An arginine on one of the target's helices stood out at this site, with a tyrosine as its next neighbour and two more arginines elsewhere on the binding surface. The target was F(420)H(2) dehydrogenase subunit O from Methanosarcina mazei, and its partner was a 65-residue minibinder. Every structure and binding outcome described here was computed rather than measured.

Target sequence: MTDCDLCGKGIPTVIPVRTYPPLLRFAYPEGVWKGLCETCLDSAQKTYLEVNRNHTSCRRGKCSLCGSKTGVFSVELQIPDFSKGIVRKDVDVCYRCLKLVDEAYIRYKREQIEQDHEQGRIHGHEHVHPH

Starting binder: SSPREELAIVRQKMAFLRAMLRELEERAGSPEDRFMARIVRGMLLYLADEEEDLEHEIKFSKPDQ

Co-folded model of the target and the binder:
């Protein structure tokens, strides 16, 4: 059980996103992995696309992923709630982290396609022995 | 200060640190020089991120400001 780094909900697995928190830059030059649930990954990735398409203006704030004080954009999260169904919450994310989310989104979708092909291939052609 | 003024300062700091790193690496014969070079490389990583963030902030700033 791991908490999503945007919505905070406990989930069995998260999708890794590389970040570069300024306070940890010296200690971790390769970056620090954050984990997002699929819903938050989708929301942040859609925000990245919308920002690029619409040239959305940023405002100075603190990034929820890396902690940088820089230009941020509002990402609308859809958070499951036992009593209310879905709660909407806005979090601030900087452009650099949105770009890293898009990279992680692409990697995740590619891995899902690969897993589907392996599962289909296992049923279809390998390790079948004649009698 | 404005993001453009901050960017100019960051670039000046990076230029100074790159020159310092070059000297440290050319003469790196002591543990002190190697330690300092490691610190300067870390500072350059931080400043490079700050430069990128400032460039994005300028790119997505409000028009006519």
């Amino acid at each position: 059980m791991t908490d999503c780094d945007l919505c905070g909900k406990g989930i069995p697995t998260v999708i890794p996103v590389r970040t570069y928190p300024p306070l940890l830059r010296f200690a971790y030059p390769e970056g620090v992995w954050k984990g997002l649930c699929e819903t938050c990954l989708d929301s942040a990735q859609k925000t990245y696309l919308e920002v690029n398409r619409n040239h959305t203006s940023c405002r100075r704030g603190k990034c929820s992923l890396c902690g940088s004080k820089t230009g941020v954009f509002s990402v609308e999260l859809q958070i499951p709630d036992f009593s209310k169904g879905i709660v909407r919450k806005d979090v601030d994310v900087c452009y650099r982290c949105l770009k890293l989310v898009d990279e992680a989104y692409i990697r995740y979708k590619r891995e899902q396609i690969e897993q589907d092909h392996e599962q289909g291939r296992i049923h279809g052609h390998e390790h079948v022995h004649p009698h | 200060s404005s993001p453009r003024e901050e960017l100019a300062i960051v670039r000046q700091k990076m230029a100074f640190l790159r020159a310092m790193l070059r000297e440290l690496e050319e003469r790196a014969g002591s543990p002190e020089d190697r330690f300092m070079a490691r610190i300067v490389r870390g500072m350059l990583l931080y400043l490079a991120d700050e430069e990128e963030d400032l460039e994005h902030e300028i790119k997505f700033s409000k028009p006519d400001q």

Each design was made from the baseline, the best design up to that point, and compared with it. All substitutions were in the binder.

## Design 1: positions 50 and 61

Glutamine went in place of Glu50, a second-helix residue with no lasting target contact, and alanine in place of Ser61, a loop residue that grazed target Ser57. The modelled interaction got stronger, and both substitutions entered the baseline. Gln50 brushed target Pro22, while Ala61 lightly touched target Ser57 and Cys58. Such faint contacts did not explain the gain, and neither substitution could be credited alone.

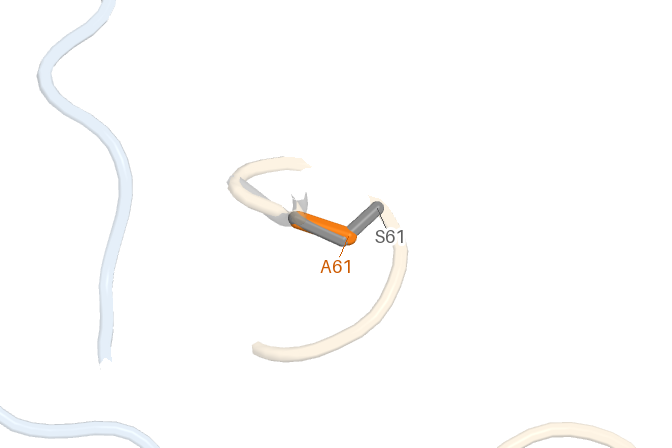
Alanine in place of Ser61, with the old side chain gray and the new orange; target residues, blue in other close-ups, were too distant to draw. Only one of the repeated predictions is pictured each time, with dashes for its possible hydrogen bonds; the description keeps to bonds found in a majority of the models.

## Design 2: positions 45 and 49

This design had aspartate in place of Leu45, which lay against target Arg25 and Pro29, and glutamine in place of Asp49, which formed salt bridges with target Arg25 and Arg96. The pair was predicted to be strongly deleterious and was dropped.

Asp45 hardly reached Arg25. Gln49 made hydrogen bonds with both arginines and the backbone of target Tyr20, but a neutral amide cannot form salt bridges. Lost charge pairing, lost hydrophobic contact or both probably caused the decline.

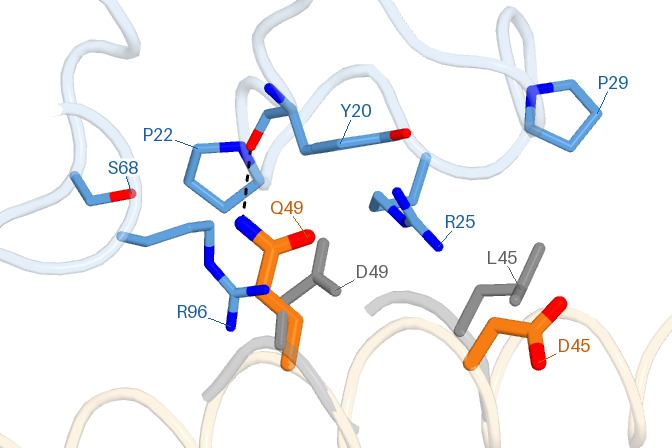
Aspartate in place of Leu45 and glutamine in place of Asp49, with target Tyr20, Arg25, Pro29 and Arg96.

## Design 3: position 54

Glutamate was put in place of Leu54, a second-helix residue that just reached target Arg60. The modelled interaction got weaker, so leucine stayed. Glu54 found no steady partner, and the salt bridge from binder Glu6 to Arg60 disappeared. Another acid may have disturbed a region where binder Glu6 and Glu57 already paired with that arginine.

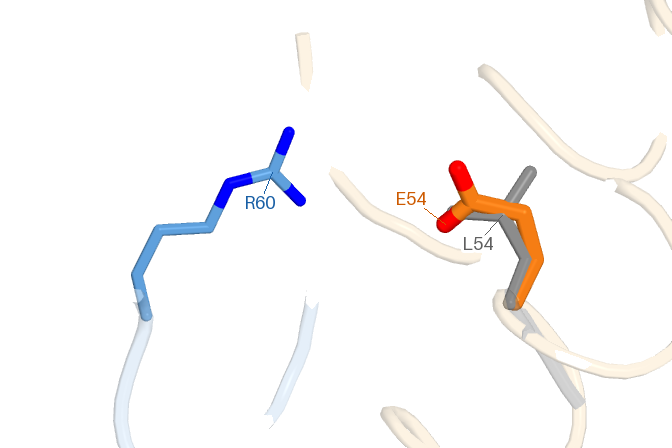
Glutamate in place of Leu54, with target Arg60.

## Design 4: position 56

Asparagine went in place of His56, which rested on the target's helical residues Tyr95 and Arg96. This substitution was predicted to be beneficial and joined the baseline. Asn56 kept only the Tyr95 contact. The smaller side chain may have eased crowding near Arg96, though no new contact accounted for the gain.

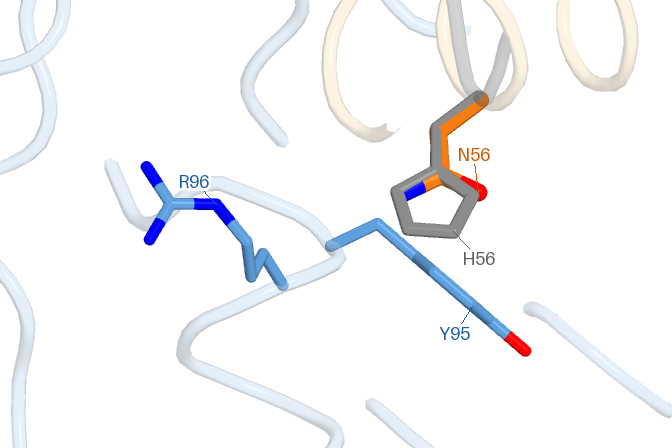
Asparagine in place of His56, with target Tyr95 and Arg96.

## Design 5: positions 42 and 60

Tyrosine in place of Gly42 was combined with valine in place of Phe60. Gly42 grazed target Phe26, whereas Phe60 nestled among target Val51, His55, Cys58, Phe73 and Tyr95 and shared a backbone hydrogen bond with Cys58. The modelled interaction became far weaker, and the baseline stood.

The binder could no longer be placed reliably, so new contacts could not be read. Valine plausibly underfilled the largely hydrophobic pocket, although a clash from Tyr42 could also have contributed.

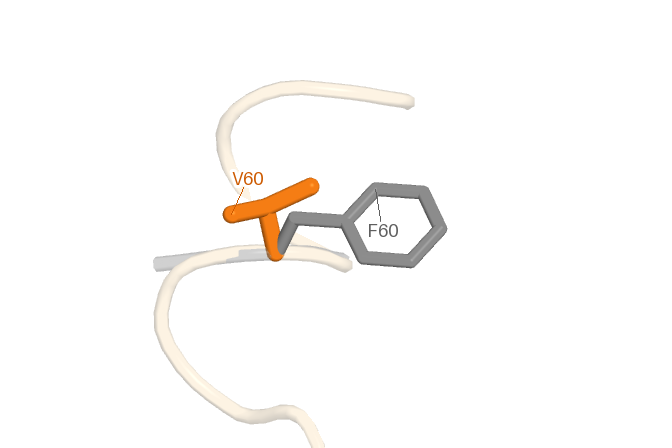
Valine in place of Phe60, with the old binder laid onto the new pose and no target residue near enough to draw.

## Design 6: positions 35 and 62

Methionine went in place of Phe35, a helix residue without steady target contact, and proline in place of Lys62, a loop residue lying against target Ser57. The combination was predicted to be neutral and was not kept. Met35 also stayed off the target, and Pro62 preserved the Ser57 contact, which apparently did not require lysine.

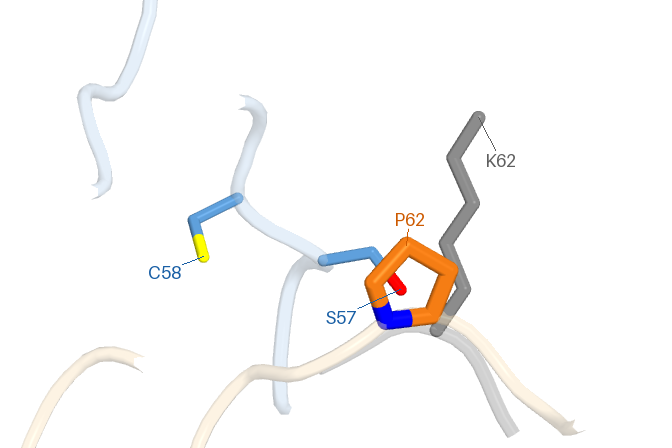
Proline in place of Lys62, with target Ser57 and Cys58.

## Design 7: positions 42 and 61

Here methionine stood in place of Gly42, which skimmed target Phe26, and serine in place of Ala61, which skimmed target Ser57 and Cys58. The modelled interaction was about the same, and neither was retained. Ser61 touched what alanine had. Met42 settled against target Phe26 and Pro29, but binder Leu45 lost its contacts with target Arg25 and Pro29, so gains and losses may have cancelled.

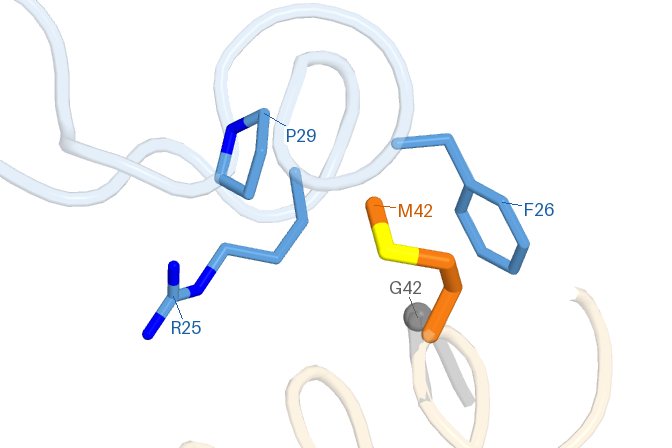
Methionine in place of Gly42, with target Arg25, Phe26 and Pro29.

## Design 8: positions 3 and 56

Glutamine in place of Pro3, a first-helix residue at the edge of target Arg60, accompanied threonine in place of Asn56, which leaned on target Tyr95. Together they were predicted to be deleterious and were discarded. Both new residues kept the old partners, leaving the result unexplained by contacts. Threonine's branched side chain is a poor fit for helices, which offered one possible reason.

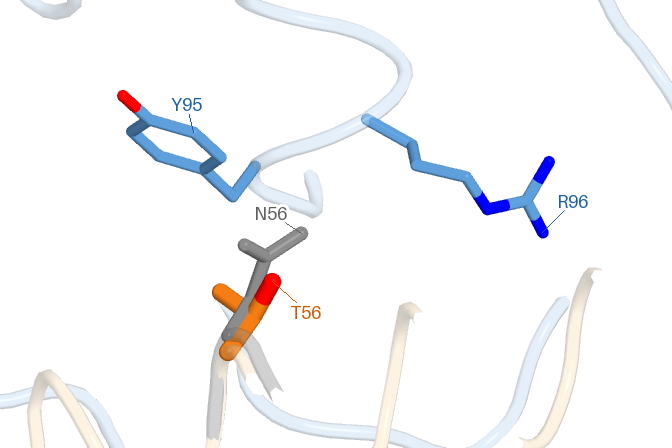
Threonine in place of Asn56, with target Tyr95 and Arg96.

## Design 9: positions 49 and 54

Lysine went in place of Asp49, the salt-bridge partner of target Arg25 and Arg96, and aspartate in place of Leu54, which brushed target Arg60. The modelled interaction weakened, leaving the baseline unchanged.

Lys49 lay against target Tyr20 and Arg96 without either salt bridge, and Asp54 had no lasting contact. A positive charge among arginines was probably unfavorable, but an acid at position 54 had already been harmful alone, so the blame could not be divided.

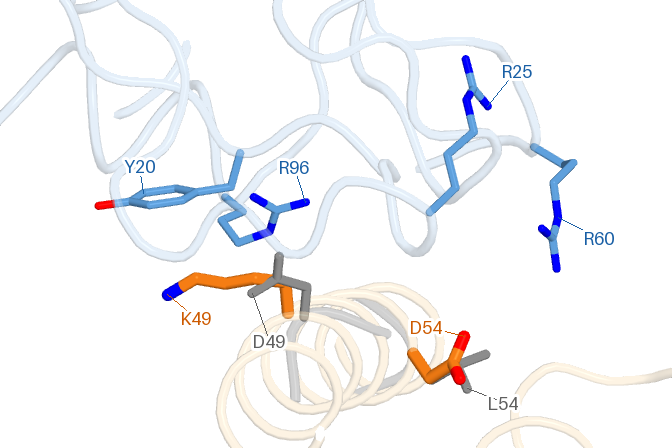
Lysine in place of Asp49 and aspartate in place of Leu54, with target Tyr20, Arg25, Arg60 and Arg96.

## Design 10: positions 32 and 62

Arginine in place of Glu32, a second-helix residue with no steady target partner, was paired with proline in place of Lys62, which contacted target Ser57. The modelled interaction got slightly stronger, and both were carried forward.

Arg32 remained off the interface, Pro62 still met Ser57, and binder Asp53 gained a backbone hydrogen bond to target Thr70. Proline had been part of a neutral pair in design 6, hinting at an indirect role for Arg32, but neither was tested alone.

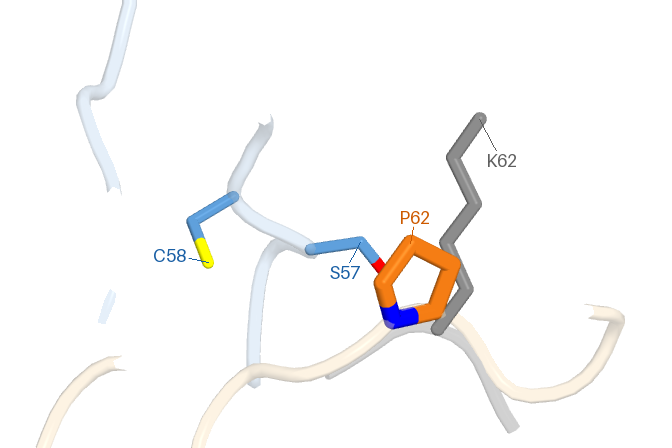
Proline in place of Lys62, beside target Ser57 and Cys58.

## Design 11: positions 45 and 57

Tyrosine went in place of both Leu45, which lay on target Arg25 and Pro29, and Glu57, which formed a salt bridge with target Arg60 and touched target Gly71. The predicted effect was neutral, and the baseline remained. Tyr45 kept leucine's partners, while Tyr57 spread across target Cys58, Arg60 and Gly71. That aromatic contact may have offset the loss of Arg60's salt bridges with binder Glu57 and Glu6.

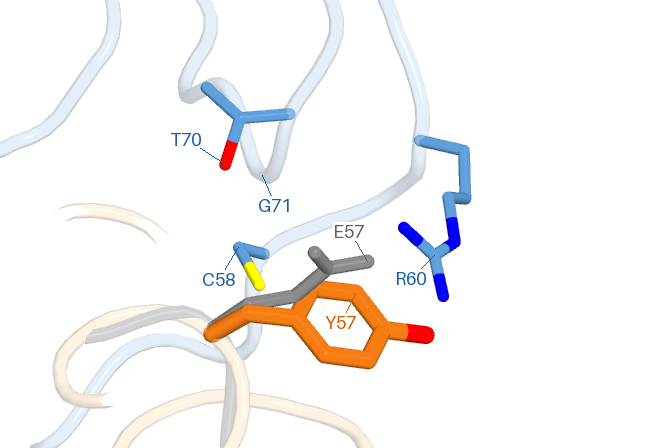
Tyrosine in place of Glu57, with target Cys58, Arg60, Thr70 and Gly71.

## Design 12: position 50

Tyrosine was tried in place of Gln50, which grazed target Pro22. The modelled interaction hardly changed, so glutamine stayed. Tyr50 made no consistent target contact, suggesting that a ring had little to grip there.

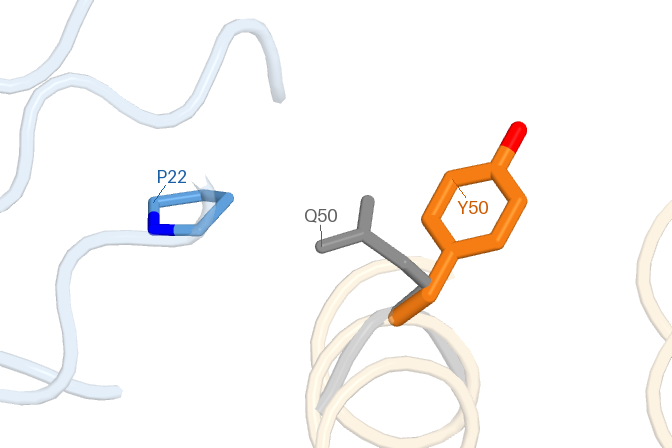
Tyrosine in place of Gln50, with target Pro22.

## Design 13: position 53

Asparagine went in place of Asp53, which engaged target Thr70 and formed a salt bridge with target Arg96. It was predicted to be neutral and was not adopted. Asn53 kept the Thr70 contacts, while binder Glu52 took over the bridge to Arg96, probably compensating for the missing charge.

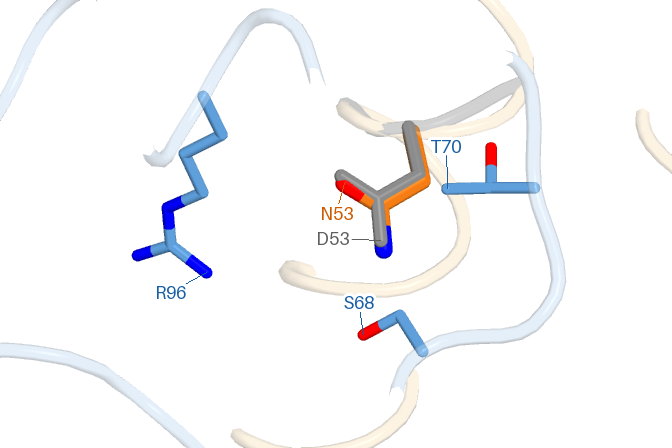
Asparagine in place of Asp53, with target Ser68, Thr70 and Arg96.

## Design 14: positions 53 and 59

Asparagine in place of Asp53, the partner of target Thr70 and Arg96, now came with arginine in place of Lys59, whose backbone hydrogen-bonded to target His55. The modelled interaction stayed level, and neither was kept. Asn53 touched Thr70 without the hydrogen bond, and binder Glu52 again paired with Arg96. Arg59 preserved the His55 bond, as might be expected of a backbone contact.

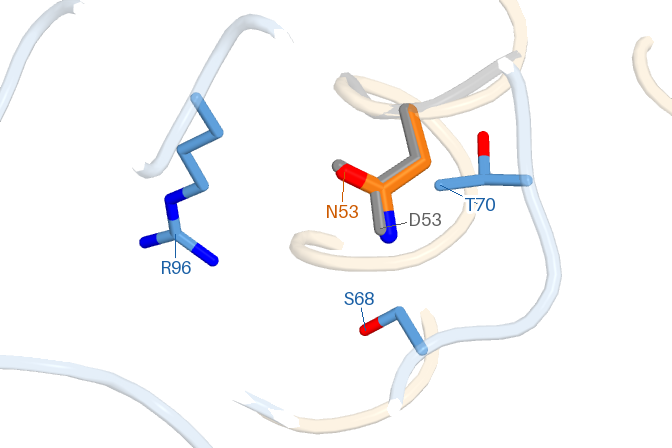
Asparagine in place of Asp53 in design 14, with target Ser68, Thr70 and Arg96.

## The best design and its lessons

Design 10 was the best overall, with a confidently modelled interface and a predicted interaction far stronger than at the start. It carried the new residues Arg32, Gln50, Asn56, Ala61 and Pro62.

Final binder: SSPREELAIVRQKMAFLRAMLRELEERAGSPRDRFMARIVRGMLLYLADQEEDLENEIKFAPPDQ

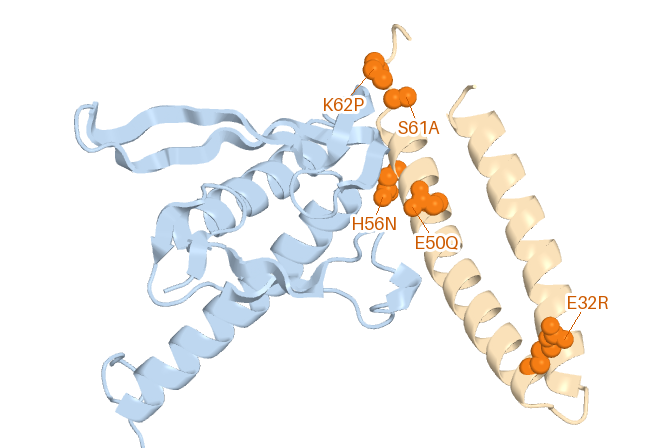
The whole final complex, with the target pale blue, the binder pale orange and side chains that differ from the start as orange spheres.

The predictions favored an interface carried by the binder's second helix, with phenylalanine at position 60 filling the hydrophobic pocket and aspartate at 49 bridging target Arg25 and Arg96, although both were only ever changed alongside another residue. They preferred asparagine to histidine at 56, against target Tyr95, and were consistent with a bulky, largely hydrophobic side chain at 45. They tolerated tyrosine at 50, tyrosines at 45 and 57 together, and asparagine at 53, where a neighbouring acid could step in.

They disfavored an acid at binder position 54, along with the paired substitutions that removed the negative charge at 49, put threonine at 56, or shrank residue 60 while placing tyrosine at 42.